The target is a HicA family toxin from a type II toxin-antitoxin system of Actinomycetes.

Target sequence: MNVEIRRIAAWARKNGWNVYDTRNGYTHFRDPRGNWVTYYPATPSRPRARMEQLLGELNKAGLRWPPASSSGRRSRRRRGD

Starting nanobody binder, numbered sequentially rather than by an antibody scheme: QVKLEESGGGSVQAGGSLRLSCAASGHIDSYYLMGWFRQVPGKEREGVARINPNYGNTWYADSVRDRFTISQDNAKNTVYLQMNSLKLEDTAIYYCTLQIFDDDGPRSSYYVWGQGTQVTVSS

Here is the predicted structure of the unmutated complex.
């Protein structure tokens, strides 16, 4: 399992989502009501593109990754740039 | 085969409280959620609350948020719905549910439904 997917799954669960792995190693994302939203395959053919697709699907359904930070510094990006 | 047995319904004055219980019996080898729907005659069933038994996370409909609490007793395979500050509009048949996630068809799920228990709130 991709380390990033574990982090996203933990964040989703913290936000009330229902995330689980099927026997084929796919990770499925269901919203807090139990509605299926999207999945991540065990071995995606285009990992970066597939990750962007995953994050887009989650955001459309109300789950943003990475979390909006109010406590962290933004070392590479400055406000107003 | 999984069966659900509900209890705890009845009549109560507005502002009162009731506690519903649902016991699941049988074996479940899949991931699932337990929860409650309700139905007012002539209207569609609506989701009320859900709980994930593996992680304890919950969901509530906006109409019941902060008044209803779903919980579970893992030792008994039982979920509870504590209903406080009941309103006339909470009058409905309440159904316990299991939503089972199909491992072979991962987009789909299916529900096991209880027989329903009447909750009546009067002024």
């Amino acid at each position: 399992m991709n380390v990033e997917i574990r982090r996203i799954a933990a964040w989703a669960r913290k936000n009330g989502w229902n995330v689980y792995d099927t026997r084929n190693g796919y990770t499925h994302f269901r919203d807090p009501r139990g509605n299926w939203v999207t999945y991540y395959p065990a071995t995606p053919s285009r990992p970066r593109a597939r990750m962007e697709q995953l994050l887009g699907e989650l955001n459309k359904a109300g789950l943003r990754w990475p979390p909006a930070s109010s406590s962290g510094r933004r070392s590479r990006r400055r406000r107003g740039d | 085969q999984v069966k659900l047995e509900e209890s705890g319904g009845g009549s109560v004055q507005a502002g009162g409280s009731l506690r519903l219980s649902c016991a699941a019996s049988g074996h479940i080898d899949s991931y699932y959620l337990m929860g409650w729907f309700r139905q007012v005659p002539g209207k569609e069933r609506e989701g009320v609350a859900r709980i994930n038994p593996n992680y304890g996370n919950t969901w509530y409909a906006d109409s019941v948020r902060d008044r209803f609490t779903i919980s579970q007793d893992n030792a008994k395979n039982t979920v509870y719905l504590q209903m406080n500050s009941l309103k006339l509009e909470d009058t409905a048949i309440y159904y316990c549910t299991l939503q089972i996630f199909d491992d072979d068809g991962p987009r789909s799920s299916y529900y096991v439904w209880g027989q329903g228990t009447q909750v009546t709130v009067s002024s």

All structures and binding outcomes here are computed predictions, not measurements.

Does Tyr31→Leu + Asn54→His + Gly105→Asn + Ser108→Glu in the binder help, hurt or make no difference? It helps predicted binding. In CDR1, Leu31 rests against target Tyr20 as the tyrosine did. Positions 54 and 105 still make no lasting contact, and position 108 keeps its backbone hydrogen bond to target Arg30. Binder Ser109 gains a hydrogen bond to that arginine, which may contribute, but no single swap can take the credit. All four carry forward into the baseline, the best design so far.

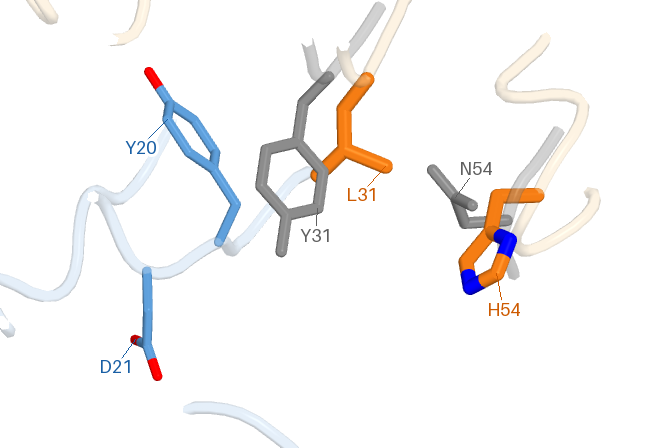
Tyr31→Leu and Asn54→His are shown with target Tyr20 and Asp21, with old side chains gray, new ones orange and target residues blue. Dashes in these pictures mark polar contacts in a single prediction; only those that persist from model to model count as bonds in the text.

How does Tyr55→Trp rate as a change to binding? Harmful, most likely, by prediction. In CDR2, Tyr55 both lies against target Arg13 and hydrogen-bonds to it. Tryptophan keeps the packing but lacks the hydroxyl and loses the bond. Binder Pro106 also loses contacts with target Tyr20 and Thr22, so the cost may not be purely local. The baseline stays.

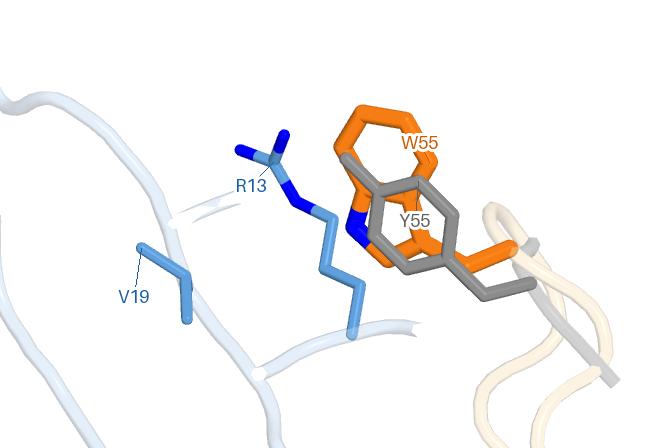
Tyr55→Trp is shown with target Arg13 and Val19.

Would Tyr55→Trp + Trp59→Phe bind any differently from the baseline? Yes, far more weakly in the prediction, which finds no reliable placement for the binder. The baseline's Trp59, in CDR2, covers target Pro32 and Arg33. Since this step fares worse than Tyr55→Trp alone, the smaller phenylalanine ring may leave that patch poorly covered. The pair is dropped.

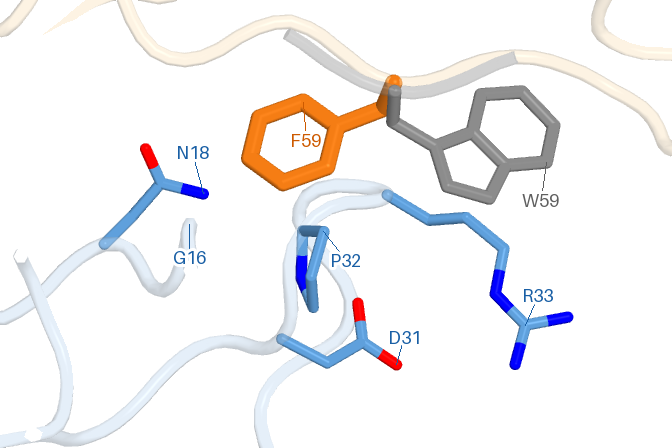
Trp59→Phe is laid onto the earlier design's pose, with target Pro32 and Arg33.

Is Phe101→Gly helpful, harmful or neutral? It is predicted to be very harmful. In CDR3, Phe101 packs against target Asn18, Tyr20 and Arg30, whereas the variant has no dependable pose. Glycine removes the ring and loosens the backbone, and either could unsettle the interface. Phe101 stays.

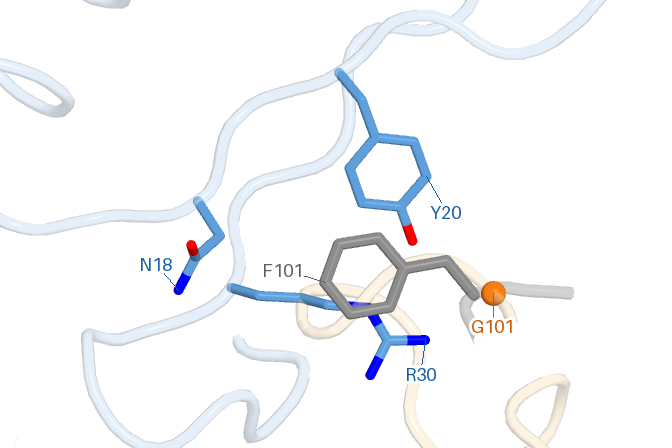
Phe101→Gly is laid onto the earlier pose, with target Asn18, Tyr20 and Arg30.

How should Arg107→Phe be rated? Most likely very damaging to modelled binding. Arg107 in CDR3 lies against target Trp36, and with phenylalanine the binding arrangement becomes uncertain. Arginine's flat, charged end suits an aromatic face, an attraction that a neutral ring may fail to replace. The swap is discarded.

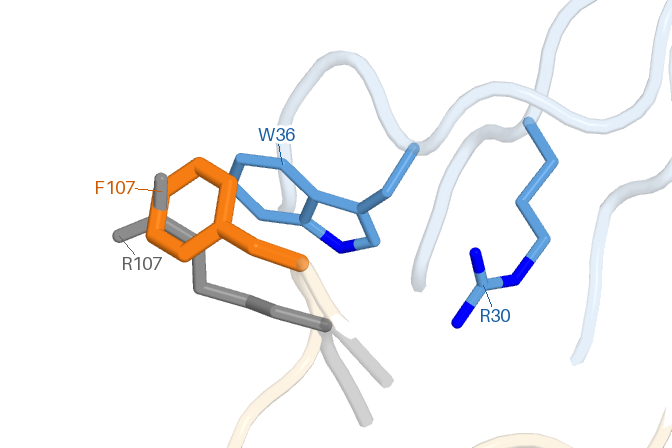
Arg107→Phe is shown with target Arg30 and Trp36.

Would Glu108→Gln change how strongly the binder holds on? No, predicted binding is essentially the same. This CDR3 position bonds to target Arg30 through its backbone in both designs, which probably explains why the side chain's charge matters little. The baseline keeps Glu108.

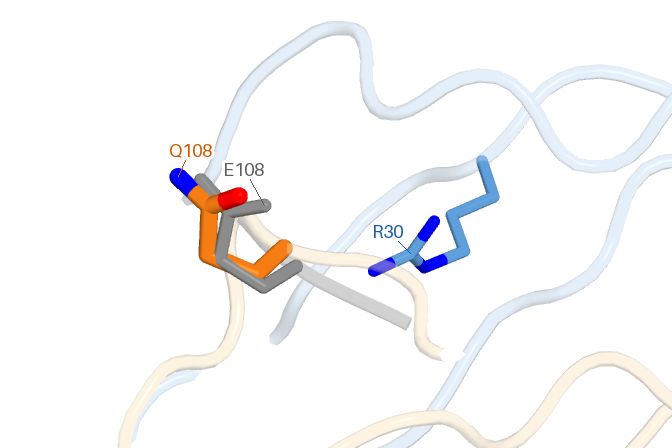
Glu108→Gln is shown with target Arg30.

Does Arg50→Gln + Tyr55→Trp + Arg107→Gln + Ser109→Gly help, hurt or do neither? It hurts predicted binding badly. In the baseline, CDR2's Arg50 packs against target Arg33 and bonds to its backbone, while binder Tyr55, Arg107 and Ser109 meet target Arg13, Trp36 and Arg30, respectively. Disturbing so many supports may be why no trustworthy pose emerges, but the blame cannot be divided. The set is dropped.

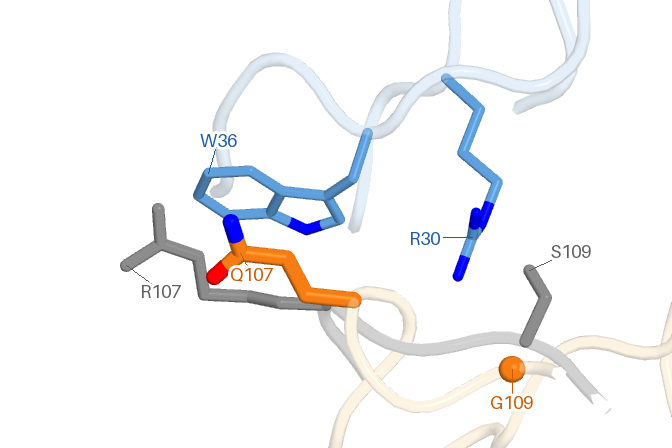
Arg107→Gln and Ser109→Gly are laid onto the earlier pose, with target Arg30 and Trp36.

How does Leu31→Asn + Tyr55→Trp rate? Beneficial, most likely, for computed binding. Asn31 still touches target Tyr20, and Trp55 again meets target Arg13 without a hydrogen bond. Binder Pro106 loses the same contacts as before, but binder Asn57 gains a bond to the backbone of target Trp17. Because Tyr55→Trp alone hurts this same baseline, the gain points to Asn31, at least alongside tryptophan, though its own contacts do not explain why. Both swaps join the baseline.

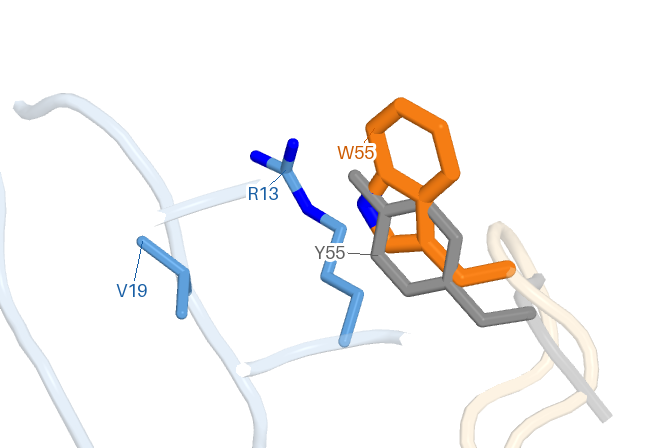
Tyr55→Trp is shown with target Arg13 and Val19.

Would Leu33→Ser leave the binder binding any differently? Yes, more strongly, as modelled. Leucine in CDR1 presses against target Asn18, whereas serine only grazes it. Binder Asn31 gains a hydrogen bond to the backbone of target Asp21, and binder Asn57 shifts its packing from target Gly16 to Arg13, bonding to that backbone too. Binder Ser109 loses its bond to target Arg30. The smaller side chain may let neighboring loops settle more favorably, and Ser33 is carried forward.

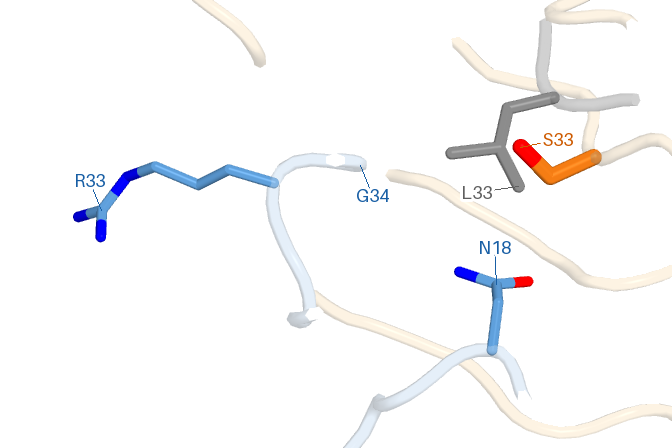
Leu33→Ser is shown with target Asn18, Arg33 and Gly34.

Is Arg107→Tyr a help, a hindrance or neutral? A hindrance to predicted binding. Tyrosine still lies against target Trp36, so contact alone seems insufficient. As with phenylalanine, the loss of arginine's charge or reach may be responsible. Arg107 stays.

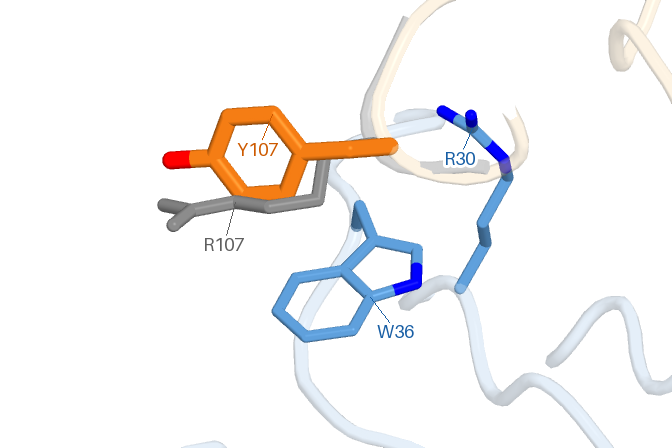
Arg107→Tyr is shown with target Arg30 and Trp36.

What rating does Asp103→Arg earn? Severely harmful, most likely, in the model. Asp103 in CDR3 nestles against target Thr22 and Arg23, forming a salt bridge with Arg23 and a hydrogen bond to its backbone. Arginine instead puts positive charge beside positive charge, presumably causing repulsion. Binder Asp104 loses its own salt bridge to Arg23, and binder Asn31 its bond to target Asp21. New backbone bonds from binder Pro106 and Arg107 do not compensate, and the swap is dropped.

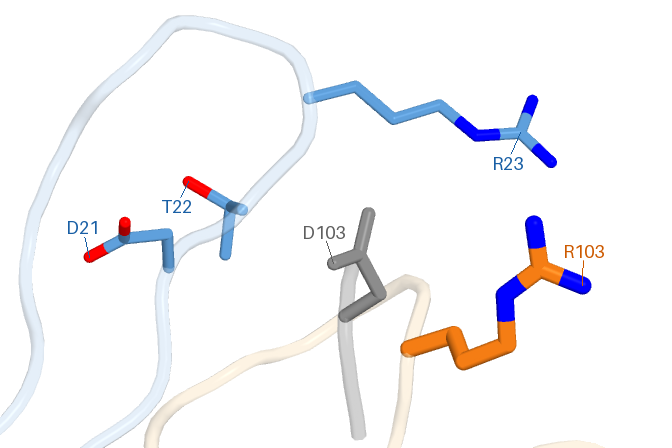
Asp103→Arg is shown with target Asp21, Thr22 and Arg23.

Would Asp103→Ser bind differently from the baseline? Yes, it is expected to bind more weakly. Serine makes no lasting target contact, and binder Asn31 again loses its bond to target Asp21. The same new backbone bonds appear, but this time binder Asp104 keeps its salt bridge. The milder loss suggests that removing the aspartate is costly and reversing its charge costs more. Asp103 stays.

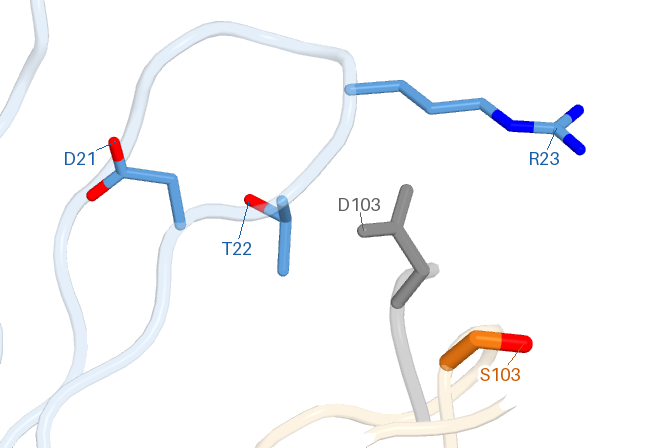
Asp103→Ser is shown with target Asp21, Thr22 and Arg23.

Does Pro106→Arg help, hurt or change nothing? It hurts computed binding. Proline in CDR3 fits against target Thr22 and His28, with a backbone bond to target Arg30. Arginine instead packs against and bonds to target His28 and Tyr39, while binder Arg107 picks up a backbone bond to Arg30. Proline's compact shape and rigidity may be worth more than these new contacts, and it stays.

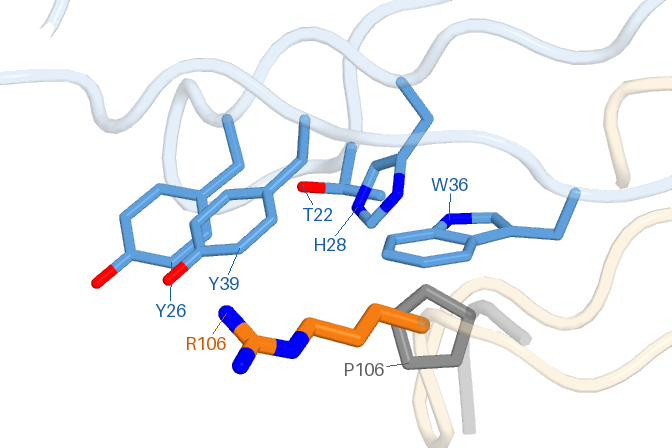
Pro106→Arg is shown with target Thr22, His28 and Tyr39.

How does Ser33→Met + Arg107→Lys rate? Most likely harmful to predicted binding. Methionine restores packing against target Asn18, and lysine keeps both a positive charge and contact with target Trp36. Binder Asn57 returns to target Gly16 and Asn18, the bonds to the backbones of target Asp21 and Arg13 vanish, and binder Asp103 loses packing against target Arg23. Renewed bulk at position 33 may undo serine's benefit, but this step cannot separate the swaps. Neither is kept.

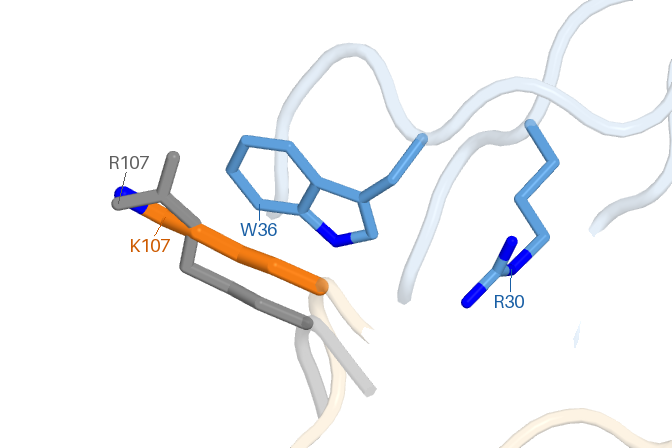
Arg107→Lys is shown with target Arg30 and Trp36.

Would Asn57→Trp + Asp103→Phe alter binding? Yes, it is predicted to become far weaker, with no reliable pose. In CDR2, Asn57 bonds to the backbones of target Arg13 and Trp17, while CDR3's Asp103 pairs with target Arg23. Bulky rings probably suit these polar roles poorly, though Trp57's own effect is not isolated. The baseline stands.

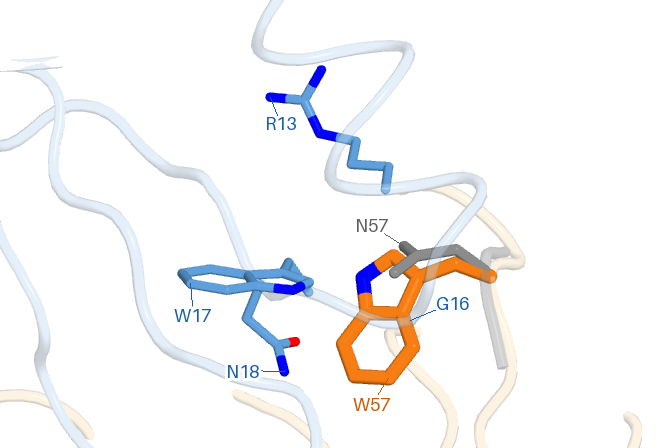
Asn57→Trp is laid onto the earlier pose, with target Arg13, Gly16, Trp17 and Asn18.

Is Asn31→Leu + Ser33→Asp + Arg50→Ser + Asp103→Gly helpful, harmful or neutral? It is very harmful to modelled binding, and the binder's placement becomes uncertain. The step replaces residues that bond to target Asp21, Arg33 and Arg23, and adds a charge near target Asn18. Losing Asp103 probably contributes, given the single swaps there, but the other shares are unknown. None is kept.

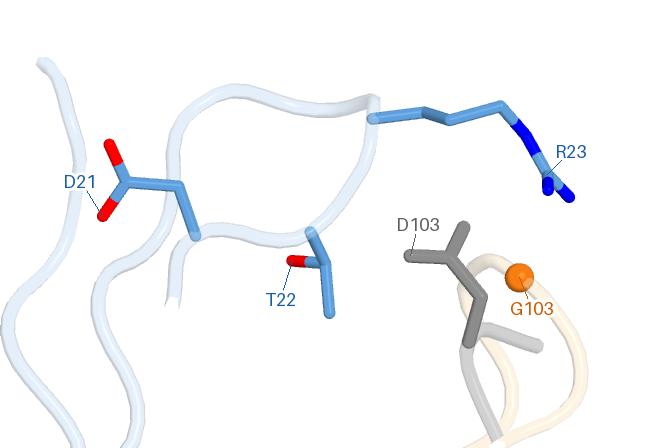
Asp103→Gly is laid onto the earlier pose, with target Asp21, Thr22 and Arg23.

The best design overall carries Tyr31→Asn + Leu33→Ser + Asn54→His + Tyr55→Trp + Gly105→Asn + Ser108→Glu. It is predicted to bind far better than the starting nanobody, with moderate confidence in its modelled interface.

Final sequence: QVKLEESGGGSVQAGGSLRLSCAASGHIDSNYSMGWFRQVPGKEREGVARINPHWGNTWYADSVRDRFTISQDNAKNTVYLQMNSLKLEDTAIYYCTLQIFDDDNPRESYYVWGQGTQVTVSS

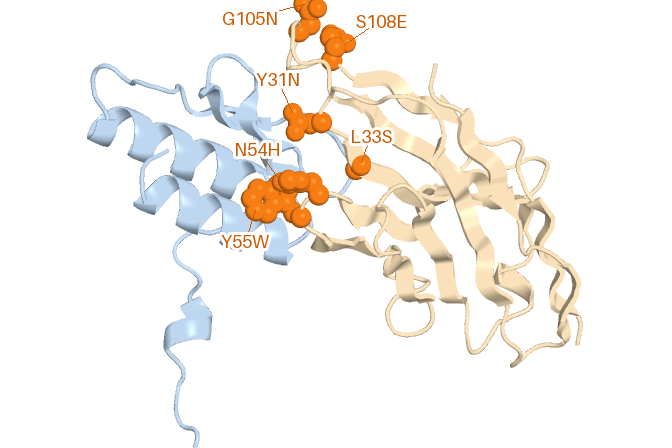
The whole final complex is shown with the target pale blue, the binder pale orange and side chains that differ from the start as orange spheres.

Against this target, the predictions favor a CDR3 with acidic Asp103 and Asp104 facing target Arg23, aromatic Phe101 across target Asn18, Tyr20 and Arg30, compact Pro106 beside target Thr22 and His28, and Arg107 on target Trp36. Position 108 bonds through its backbone and accepts glutamate or glutamine.

In CDR1, they favor small polar residues, with Asn31 reaching target Tyr20 and Asp21 and Ser33 leaving room near target Asn18. In CDR2, the favored design keeps Asn57 for bonds to the target backbone, and Arg50 and Trp59 against target Arg33 and Pro32. An aromatic residue at binder position 55 covers target Arg13, although tryptophan is no improvement by itself. Binder Asn52 and Gln99 also form hydrogen bonds, but their importance is untested.

The predictions argue against removing or reversing the charge at binder position 103, stripping the ring from 101, exchanging Pro106 for arginine, or putting phenylalanine or tyrosine at 107. They also disfavor bulk at 33 and, less directly, a smaller ring at 59.